# Side-chain swaps in a minibinder against a Campylobacter DUF2147 protein

The target is a DUF2147 domain-containing protein from Campylobacter.

Target sequence: MRNLLLCFIVSFTYANISGYYILEKDENNKQAVVEILEYNHKYYAYALGYSDKSFHKSENKNQIFMWGLEKVDEYNFDKGKILNIKNNKIYDIAAKEEGNSLKIKIKIKVLFGPTLKWYKILDEEFKKYNFIKPDRKLILENIKKDFNE

Starting binder: SEAAELERFLRALAEEARRRGLPEGLSMEEYIAYAEVVFEEMRAEGRAPAISSAEFVAEVRRFIRDVFQDLRDLQSAGLGALEEELRRQ

Predicted complex (target, then binder):
Amino acid sequence: MRNLLLCFIVSFTYANISGYYILEKDENNKQAVVEILEYNHKYYAYALGYSDKSFHKSENKNQIFMWGLEKVDEYNFDKGKILNIKNNKIYDIAAKEEGNSLKIKIKIKVLFGPTLKWYKILDEEFKKYNFIKPDRKLILENIKKDFNE
Amino acid sequence: SEAAELERFLRALAEEARRRGLPEGLSMEEYIAYAEVVFEEMRAEGRAPAISSAEFVAEVRRFIRDVFQDLRDLQSAGLGALEEELRRQ
């Protein structure tokens, strides 16, 4: 009986999309590595660098480029935004958790369902990239200041 | 205005694509080709704006090209743009 209660408690401690992700190959055949953080029941993302380490953020600021994503049911998220920093365009987004991936749907009035696919990676795999450790406290403080939610 | 009419039609086109079950992962040229087919069908039904097919294709192509460029930029999570900016400094 005691062991059954422990199983229930453990099963309730795991249920969010926070973590490290590797993106699909871009036009230069490189893959970005990003982190999703939770703050006040919303999800935010910043980039760490390319998986091949050809470029990574070091002492430079880690810009939030995805923000405000909210869980709406077991696998579905909505109300988020994503920024293209090259031209400052912002899109509304939804997302769906599918296995070890997060499928991000870009909400565009005139196109049906263009998507990005982010693949969750284990902490052990993430450590192999050997990125400069991000200042997570500073990132969370900037989220609180910039998004005030 | 002409811009507002085009926007309403592009929205209707997106709804029509959803109803038809447009495949995911189409290339830019495949989306343009599909948009032209739907435009011609809607025009035959009297549900399309009074513009030429050449004007329609040109506007749709420009819009879709811009969207696909944004998708490519988002695939790098901004790292490409930041890397380029730092090299200029």

Nothing here is measured in a lab: the structures are computed, and each effect is judged by how a model rates the predicted interface.

## Helix 3 and its surroundings

The first candidate carries the binder swaps Glu24→Asp/Val67→Phe, and predicted affinity is essentially unchanged. In the loop after helix 1, the shorter Asp24 loses a salt bridge to target Lys103. On helix 3, Phe67 keeps the valine's contact with target Ile108 and adds Tyr91, Ile106 and Pro114. Loss and gain may cancel, or neither may matter much. The starting design remains the current lead.

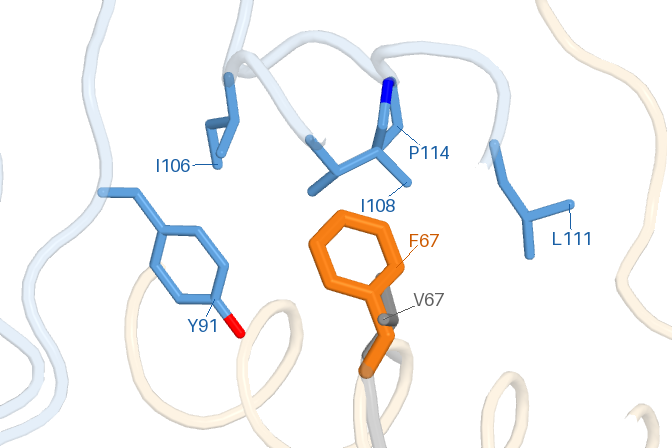
Val67→Phe beside target Tyr91, Ile106, Ile108 and Pro114, with the old side chain gray, the new one orange and target residues blue. The close-ups each come from a single predicted structure, whose polar contacts are dashed; the description keeps to bonds found in a majority of the models.

Leu74→Ile, late in helix 3, has a neutral predicted effect. Isoleucine still rests against target Ile82 and Asn84 and also reaches Leu83, while binder Ala81 loses contact with target Ile85 and Lys86. Either hydrophobic isomer seems to fit, and the swap is not kept.

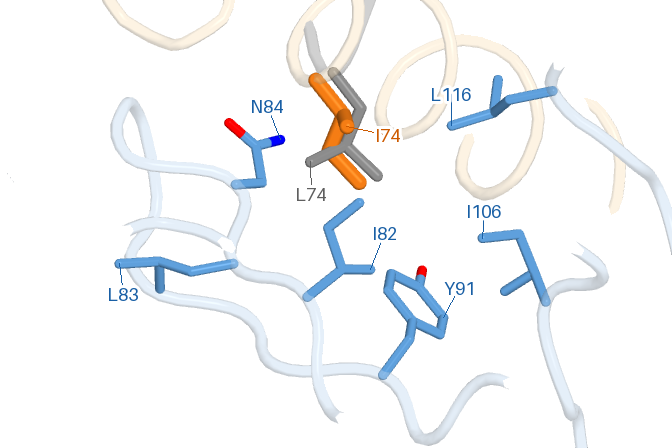
Leu74→Ile among target Ile82, Leu83, Asn84 and Tyr91.

Arg11→Leu/Asp70→Lys is expected to reduce affinity sharply, and the binder can no longer be placed reliably. In the current lead, Arg11 on helix 1 lies near the like-charged target Lys109. Asp70 on helix 3 hydrogen-bonds to target Asn84, Asn87 and Tyr91 and forms a salt bridge with Lys89. Reversing the charge within that network is the likelier cause, although this candidate does not separate the swaps.

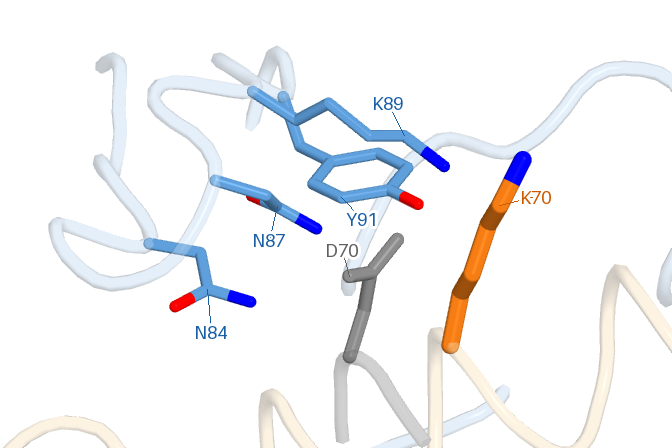
Asp70→Lys laid onto the earlier design's pose, with target Asn84, Asn87, Lys89 and Tyr91.

For Leu10→Ile/Ala77→Gln, the predicted effect is strongly negative, again without a trustworthy binding position. Before the swaps, Leu10 on helix 1 touches target Val110, and Ala77, in the loop after helix 3, sits against target Phe65. Glutamine may be too long and polar for that space, but the altered branching at position 10 could also contribute.

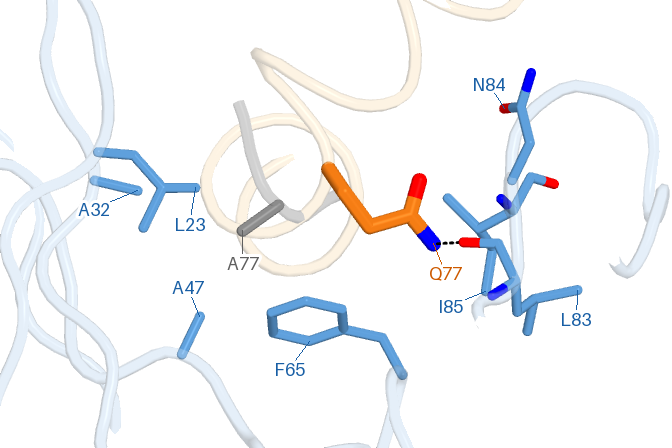
Ala77→Gln near target Ala32, Ala47, Phe65 and Ile85.

Arg43→Leu, on helix 2, leaves predicted affinity about where it was. Neither side chain makes a lasting contact with the target, which probably explains the tolerance. Elsewhere, binder Ala35 takes over from Leu22 against target Phe112, and the salt bridge to target Lys103 disappears.

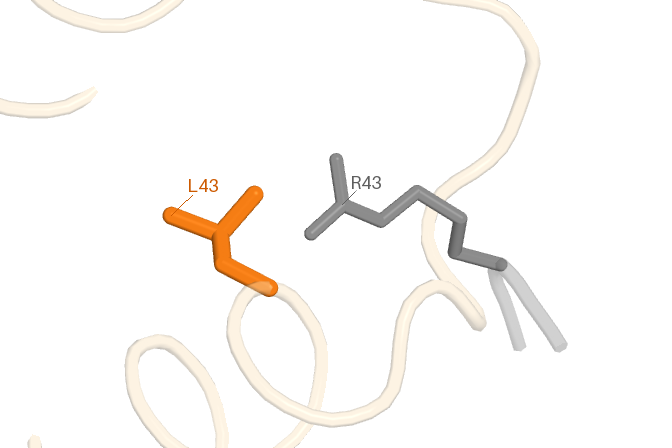
Arg43→Leu with the old binder laid onto the new pose and no target residue close enough to draw.

The candidate Arg18→Lys/Val67→Arg is expected to reduce affinity. Position 18, on helix 1, gives up only a glancing contact with target Phe112. Position 67 trades hydrophobic packing against target Ile108 for a positive charge near target Lys89. That combination of lost packing and repulsion is the more plausible cause, though it is not isolated.

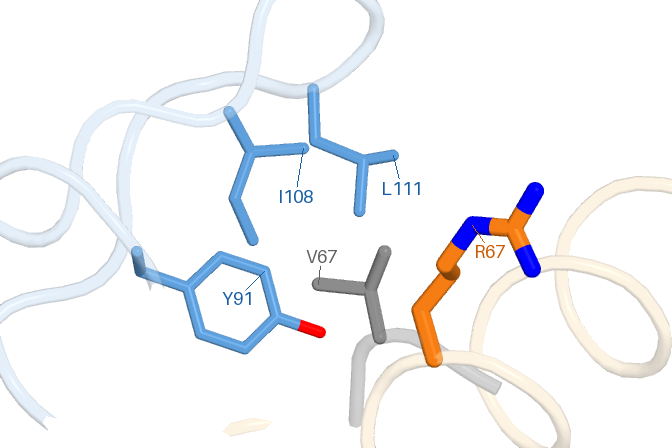
Val67→Arg beside target Tyr91, Ile108 and Leu111.

With Arg11→Leu/Leu86→Glu, no appreciable change in affinity is predicted. Leu11 removes the positive charge near target Lys109 and lies against that residue and Val110. On helix 4, Glu86 meets target Phe55 as the leucine did. Because Leu11 is tolerated here, Asp70→Lys becomes a stronger suspect for the earlier drop. The starting design is still the current lead.

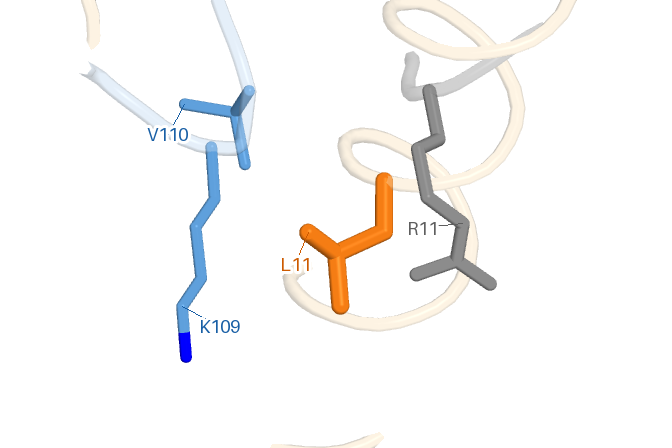
Arg11→Leu next to target Lys109 and Val110.

## From helix 3 into helix 4

Leu74→Ile/Ala77→Gly is expected to enhance affinity. Ile74 contacts target Leu83 and Tyr91 in addition to Ile82 and Asn84. Gly77 only grazes target Phe65, where alanine packed, along with Ala47, Lys57 and Ile85. A backbone hydrogen bond also forms between binder Arg72 and target Glu27.

Since Leu74→Ile alone is neutral, the gain appears to need Gly77, by itself or together with Ile74. Glycine's small size and flexible backbone may let the loop settle more comfortably. This candidate becomes the current lead, and both swaps carry forward.

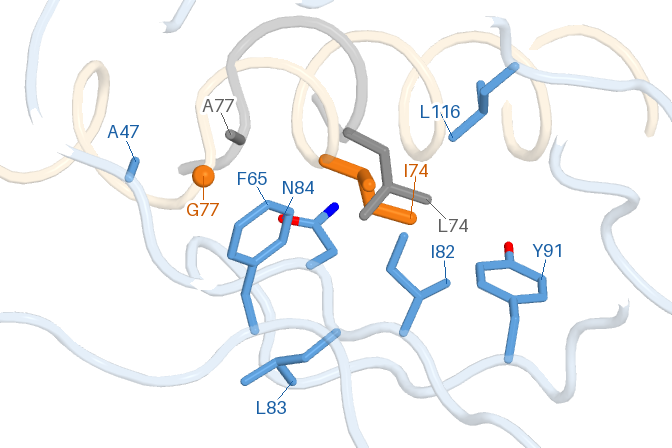
Leu74→Ile/Ala77→Gly with target Ala47, Phe65, Ile82, Leu83, Asn84 and Tyr91.

The predicted effect of Phe68→Ala, on helix 3, is negative. The ring only brushes target Pro114 and alanine makes no stable contact, so direct packing explains little. However, the new backbone bond to target Glu27 disappears, as does the packing of binder Gln75 against target Glu24 and Asp26. Phe68 may help hold the helix in position.

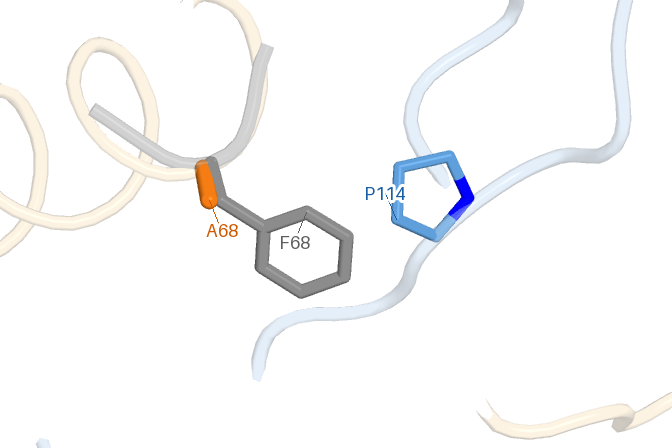
Phe68→Ala near target Pro114.

A large reduction in affinity is expected from Glu24→Ser/Gln75→Met. Binder Ser24 retains contact with target Thr115 but loses Phe112 and the salt bridges to Lys103 and Lys105. Near the end of helix 3, Met75 still lies against target Glu24 and Asp26, but lacks glutamine's hydrogen bonds to target Glu24 and Trp118 and its contact with Leu116. Losing the Lys103 bridge is tolerated in earlier candidates, which tentatively points to position 75, although both swaps remove polar interactions.

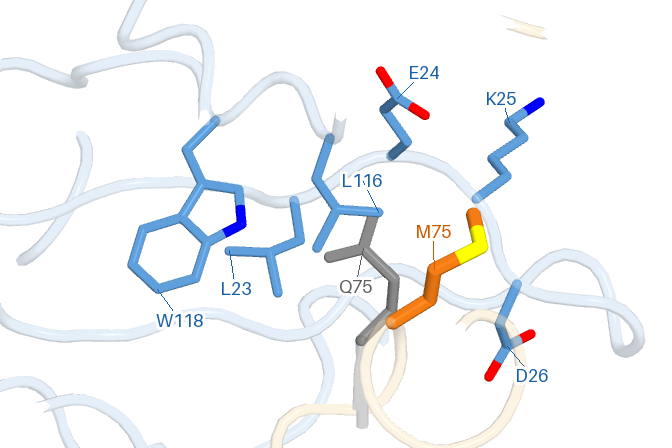
Gln75→Met among target Glu24, Asp26, Leu116 and Trp118.

Leu79→Phe, at the start of helix 4, has a negative predicted effect. The ring occupies the leucine's pocket, formed by target Ala32, Ala47, Gly49, Tyr50, Phe55 and Lys57, and also touches Leu48. Meanwhile, hydrogen bonds from binder Arg72 and Gln75 to the target are lost. The extra bulk may displace the neighbouring helix.

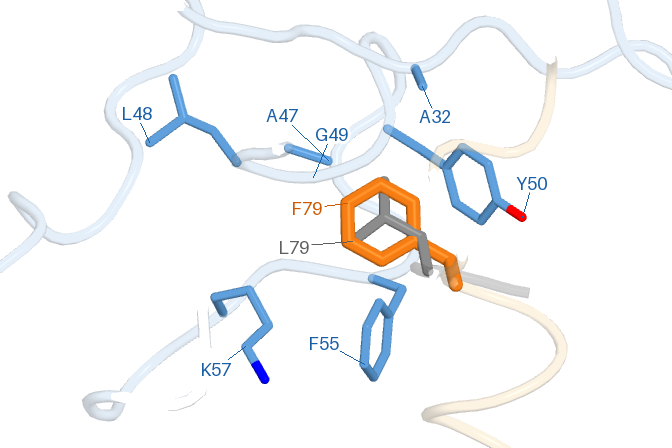
Leu79→Phe with target Ala32, Ala47, Leu48, Tyr50 and Phe55.

## The patch around target Leu111

For Phe63→Gln, on helix 3, the predicted effect is positive. Phenylalanine contacts target Val110 and Leu111, whereas glutamine keeps only Leu111. Binder Leu10 now reaches target Leu111 too, and binder Val67 meets target Tyr91, although the salt bridge to target Lys105 is lost. Glutamine gains no hydrogen bond to the target, so the benefit may come from making room for its neighbours. The swap joins Ile74 and Gly77 in the current lead.

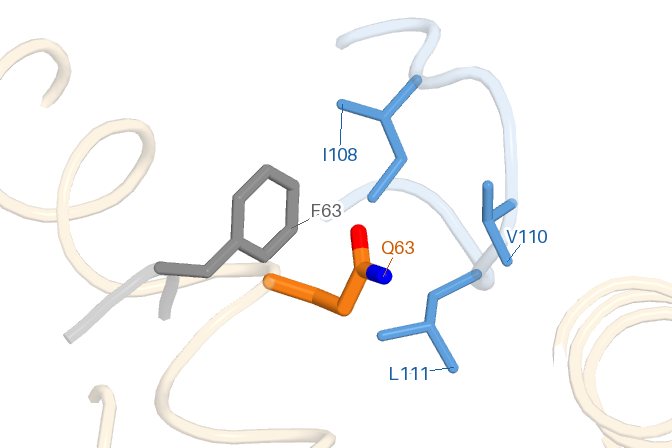
Phe63→Gln beside target Ile108, Val110 and Leu111.

One helical turn earlier, Val60→Phe is expected to reduce affinity. The ring adds target Phe112 to the valine's contact with Leu111, but binder Leu10 and Gln63 both lose their hold on target Leu111. A large side chain here seems to crowd out the surrounding packing.

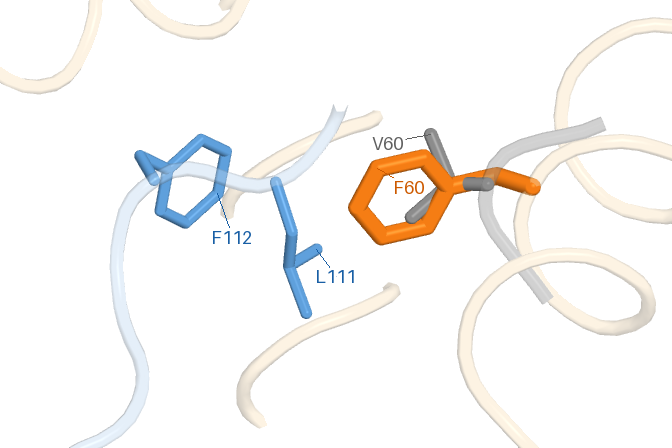
Val60→Phe next to target Leu111 and Phe112.

## The Gly77 loop and the helices

Ser76→Ile, at the end of helix 3, makes little difference to predicted affinity. Serine skims target Asp26, Ala32, Ala47 and Tyr50, while isoleucine sits firmly against Asp26 and Tyr50. The added packing may be offset by lost hydrogen bonds, from binder Gln75 to target Glu24 and from binder Gly80 to target Tyr50. The current lead keeps serine.

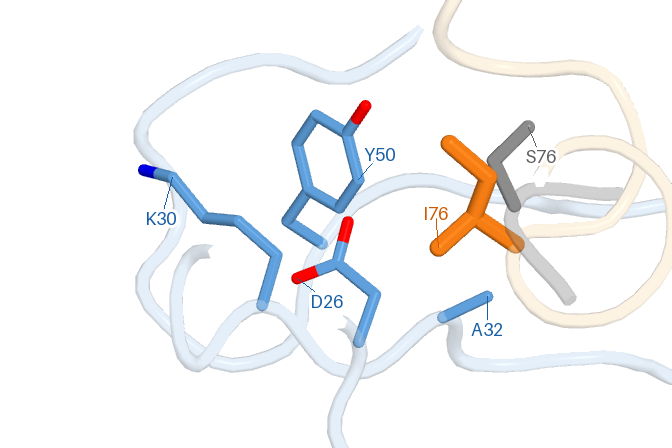
Ser76→Ile near target Asp26, Lys30, Ala32 and Tyr50.

Gln69→Gly/Gly77→Trp has a strongly negative predicted effect and yields no dependable model of the complex. In the current lead, Gln69 on helix 3 scarcely reaches target Glu27, and Gly77 lies close to target Ala32, Ala47, Lys57, Phe65 and Ile85. Tryptophan probably cannot fit there, consistent with the glutamine candidate, but glycine at position 69 could also weaken the helix.

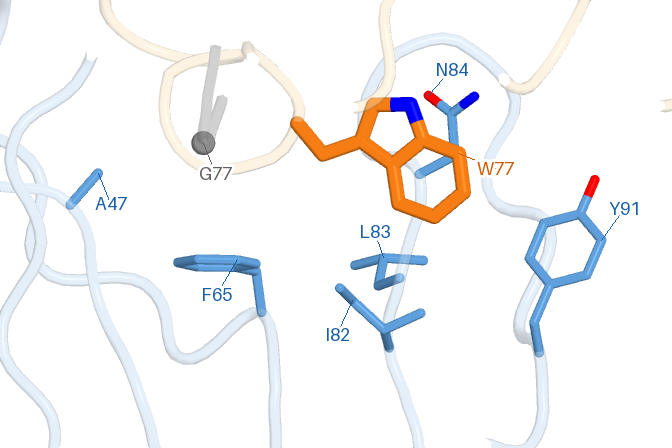
Gly77→Trp with target Ala47, Phe65, Ile82, Leu83 and Asn84.

Predicted affinity holds steady with Leu79→Ile. Isoleucine keeps the leucine's pocket contacts except target Lys57. Set beside the phenylalanine result, this suggests that size matters more than branching here. The swap is not carried forward.

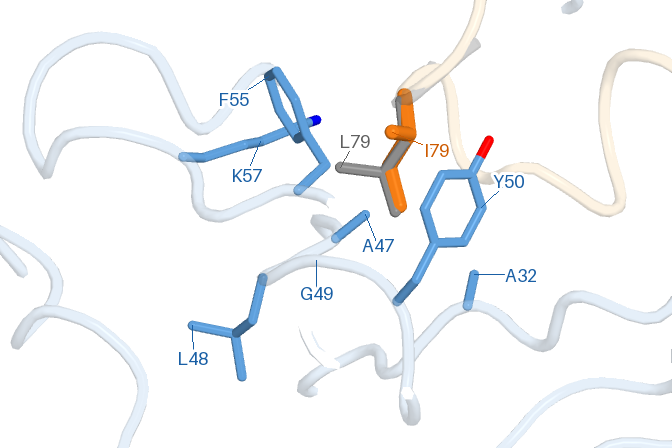
Leu79→Ile with target Ala32, Ala47, Tyr50, Phe55 and Lys57.

Glu7→Asp/Phe68→Arg is expected to reduce affinity greatly. On helix 1, Asp7 exchanges contact with target Val110 for packing and a salt bridge with Lys109. Arg68 loses the ring's contact with target Pro114, and binder Leu10, Ala14 and Ala17 lose packing against target Leu111 or Phe112. The result fits a supporting role for Phe68, though Asp7 may share responsibility.

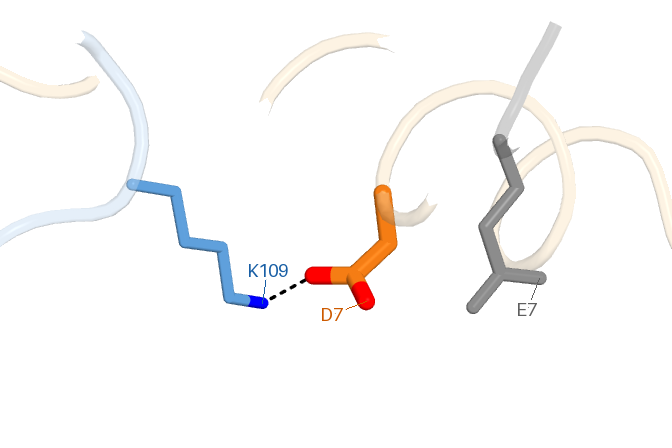
Glu7→Asp beside target Lys109, with the old binder laid onto the new pose.

With Ala35→Trp/Ser76→Gly, the predicted effect is negative. On helix 2, Trp35 reaches target Leu111 as well as Phe112, which alanine already touches, but binder Ala14 and Ala17 lose contact with that patch. Gly76, like serine, meets the target only lightly. Crowding by tryptophan or a looser helix end could each explain the decline.

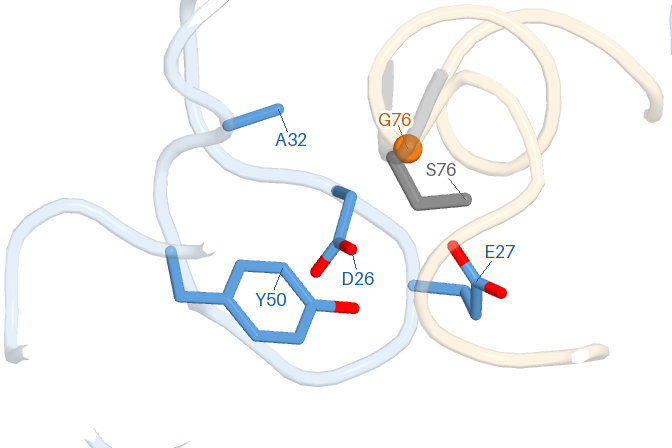
Ser76→Gly near target Asp26, Glu27, Ala32 and Tyr50.

## The whole interface

The best design overall carries Phe63→Gln/Leu74→Ile/Ala77→Gly, which together are expected to enhance affinity greatly over the start.

Final binder: SEAAELERFLRALAEEARRRGLPEGLSMEEYIAYAEVVFEEMRAEGRAPAISSAEFVAEVRRQIRDVFQDLRDIQSGGLGALEEELRRQ

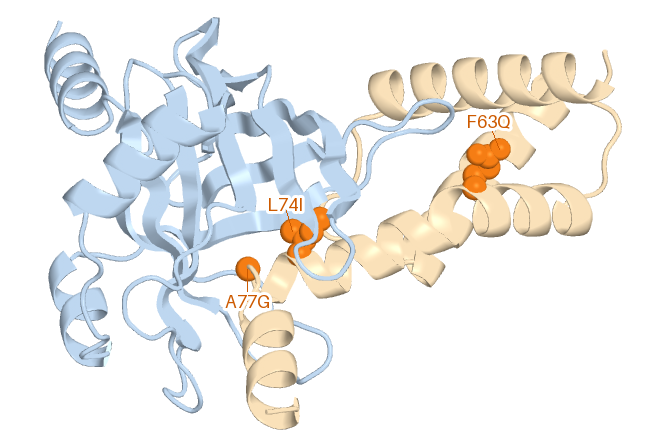
The final complex, with the target pale blue, the binder pale orange and side chains that differ from the start as orange spheres.

The predictions favor a binder whose helix 3 combines polar anchors with hydrophobic packing. Asp70 bonds to target Asn84, Asn87, Lys89 and Tyr91, and Gln75 bonds to target Glu24. Both appear worth keeping, although the evidence comes from paired swaps. Binder position 67 accepts valine or phenylalanine, position 74 accepts leucine or isoleucine, and position 68 does best as phenylalanine. Beyond the helix, the preferred residues are glycine at 77, tested alongside Ile74, and a medium-sized aliphatic side chain at 79.

Around target Val110, Leu111 and Phe112, the predictions favor packing shared among binder Leu10, Ala14, Ala17, Ala35, Val60 and Gln63. They disfavor phenylalanine at binder positions 60, 63 and 79 and, less certainly, bulk at 35 or 77 and positive charge at 67 or 70. A larger side chain that gains contacts of its own tends to bring no predicted benefit when its neighbours lose theirs.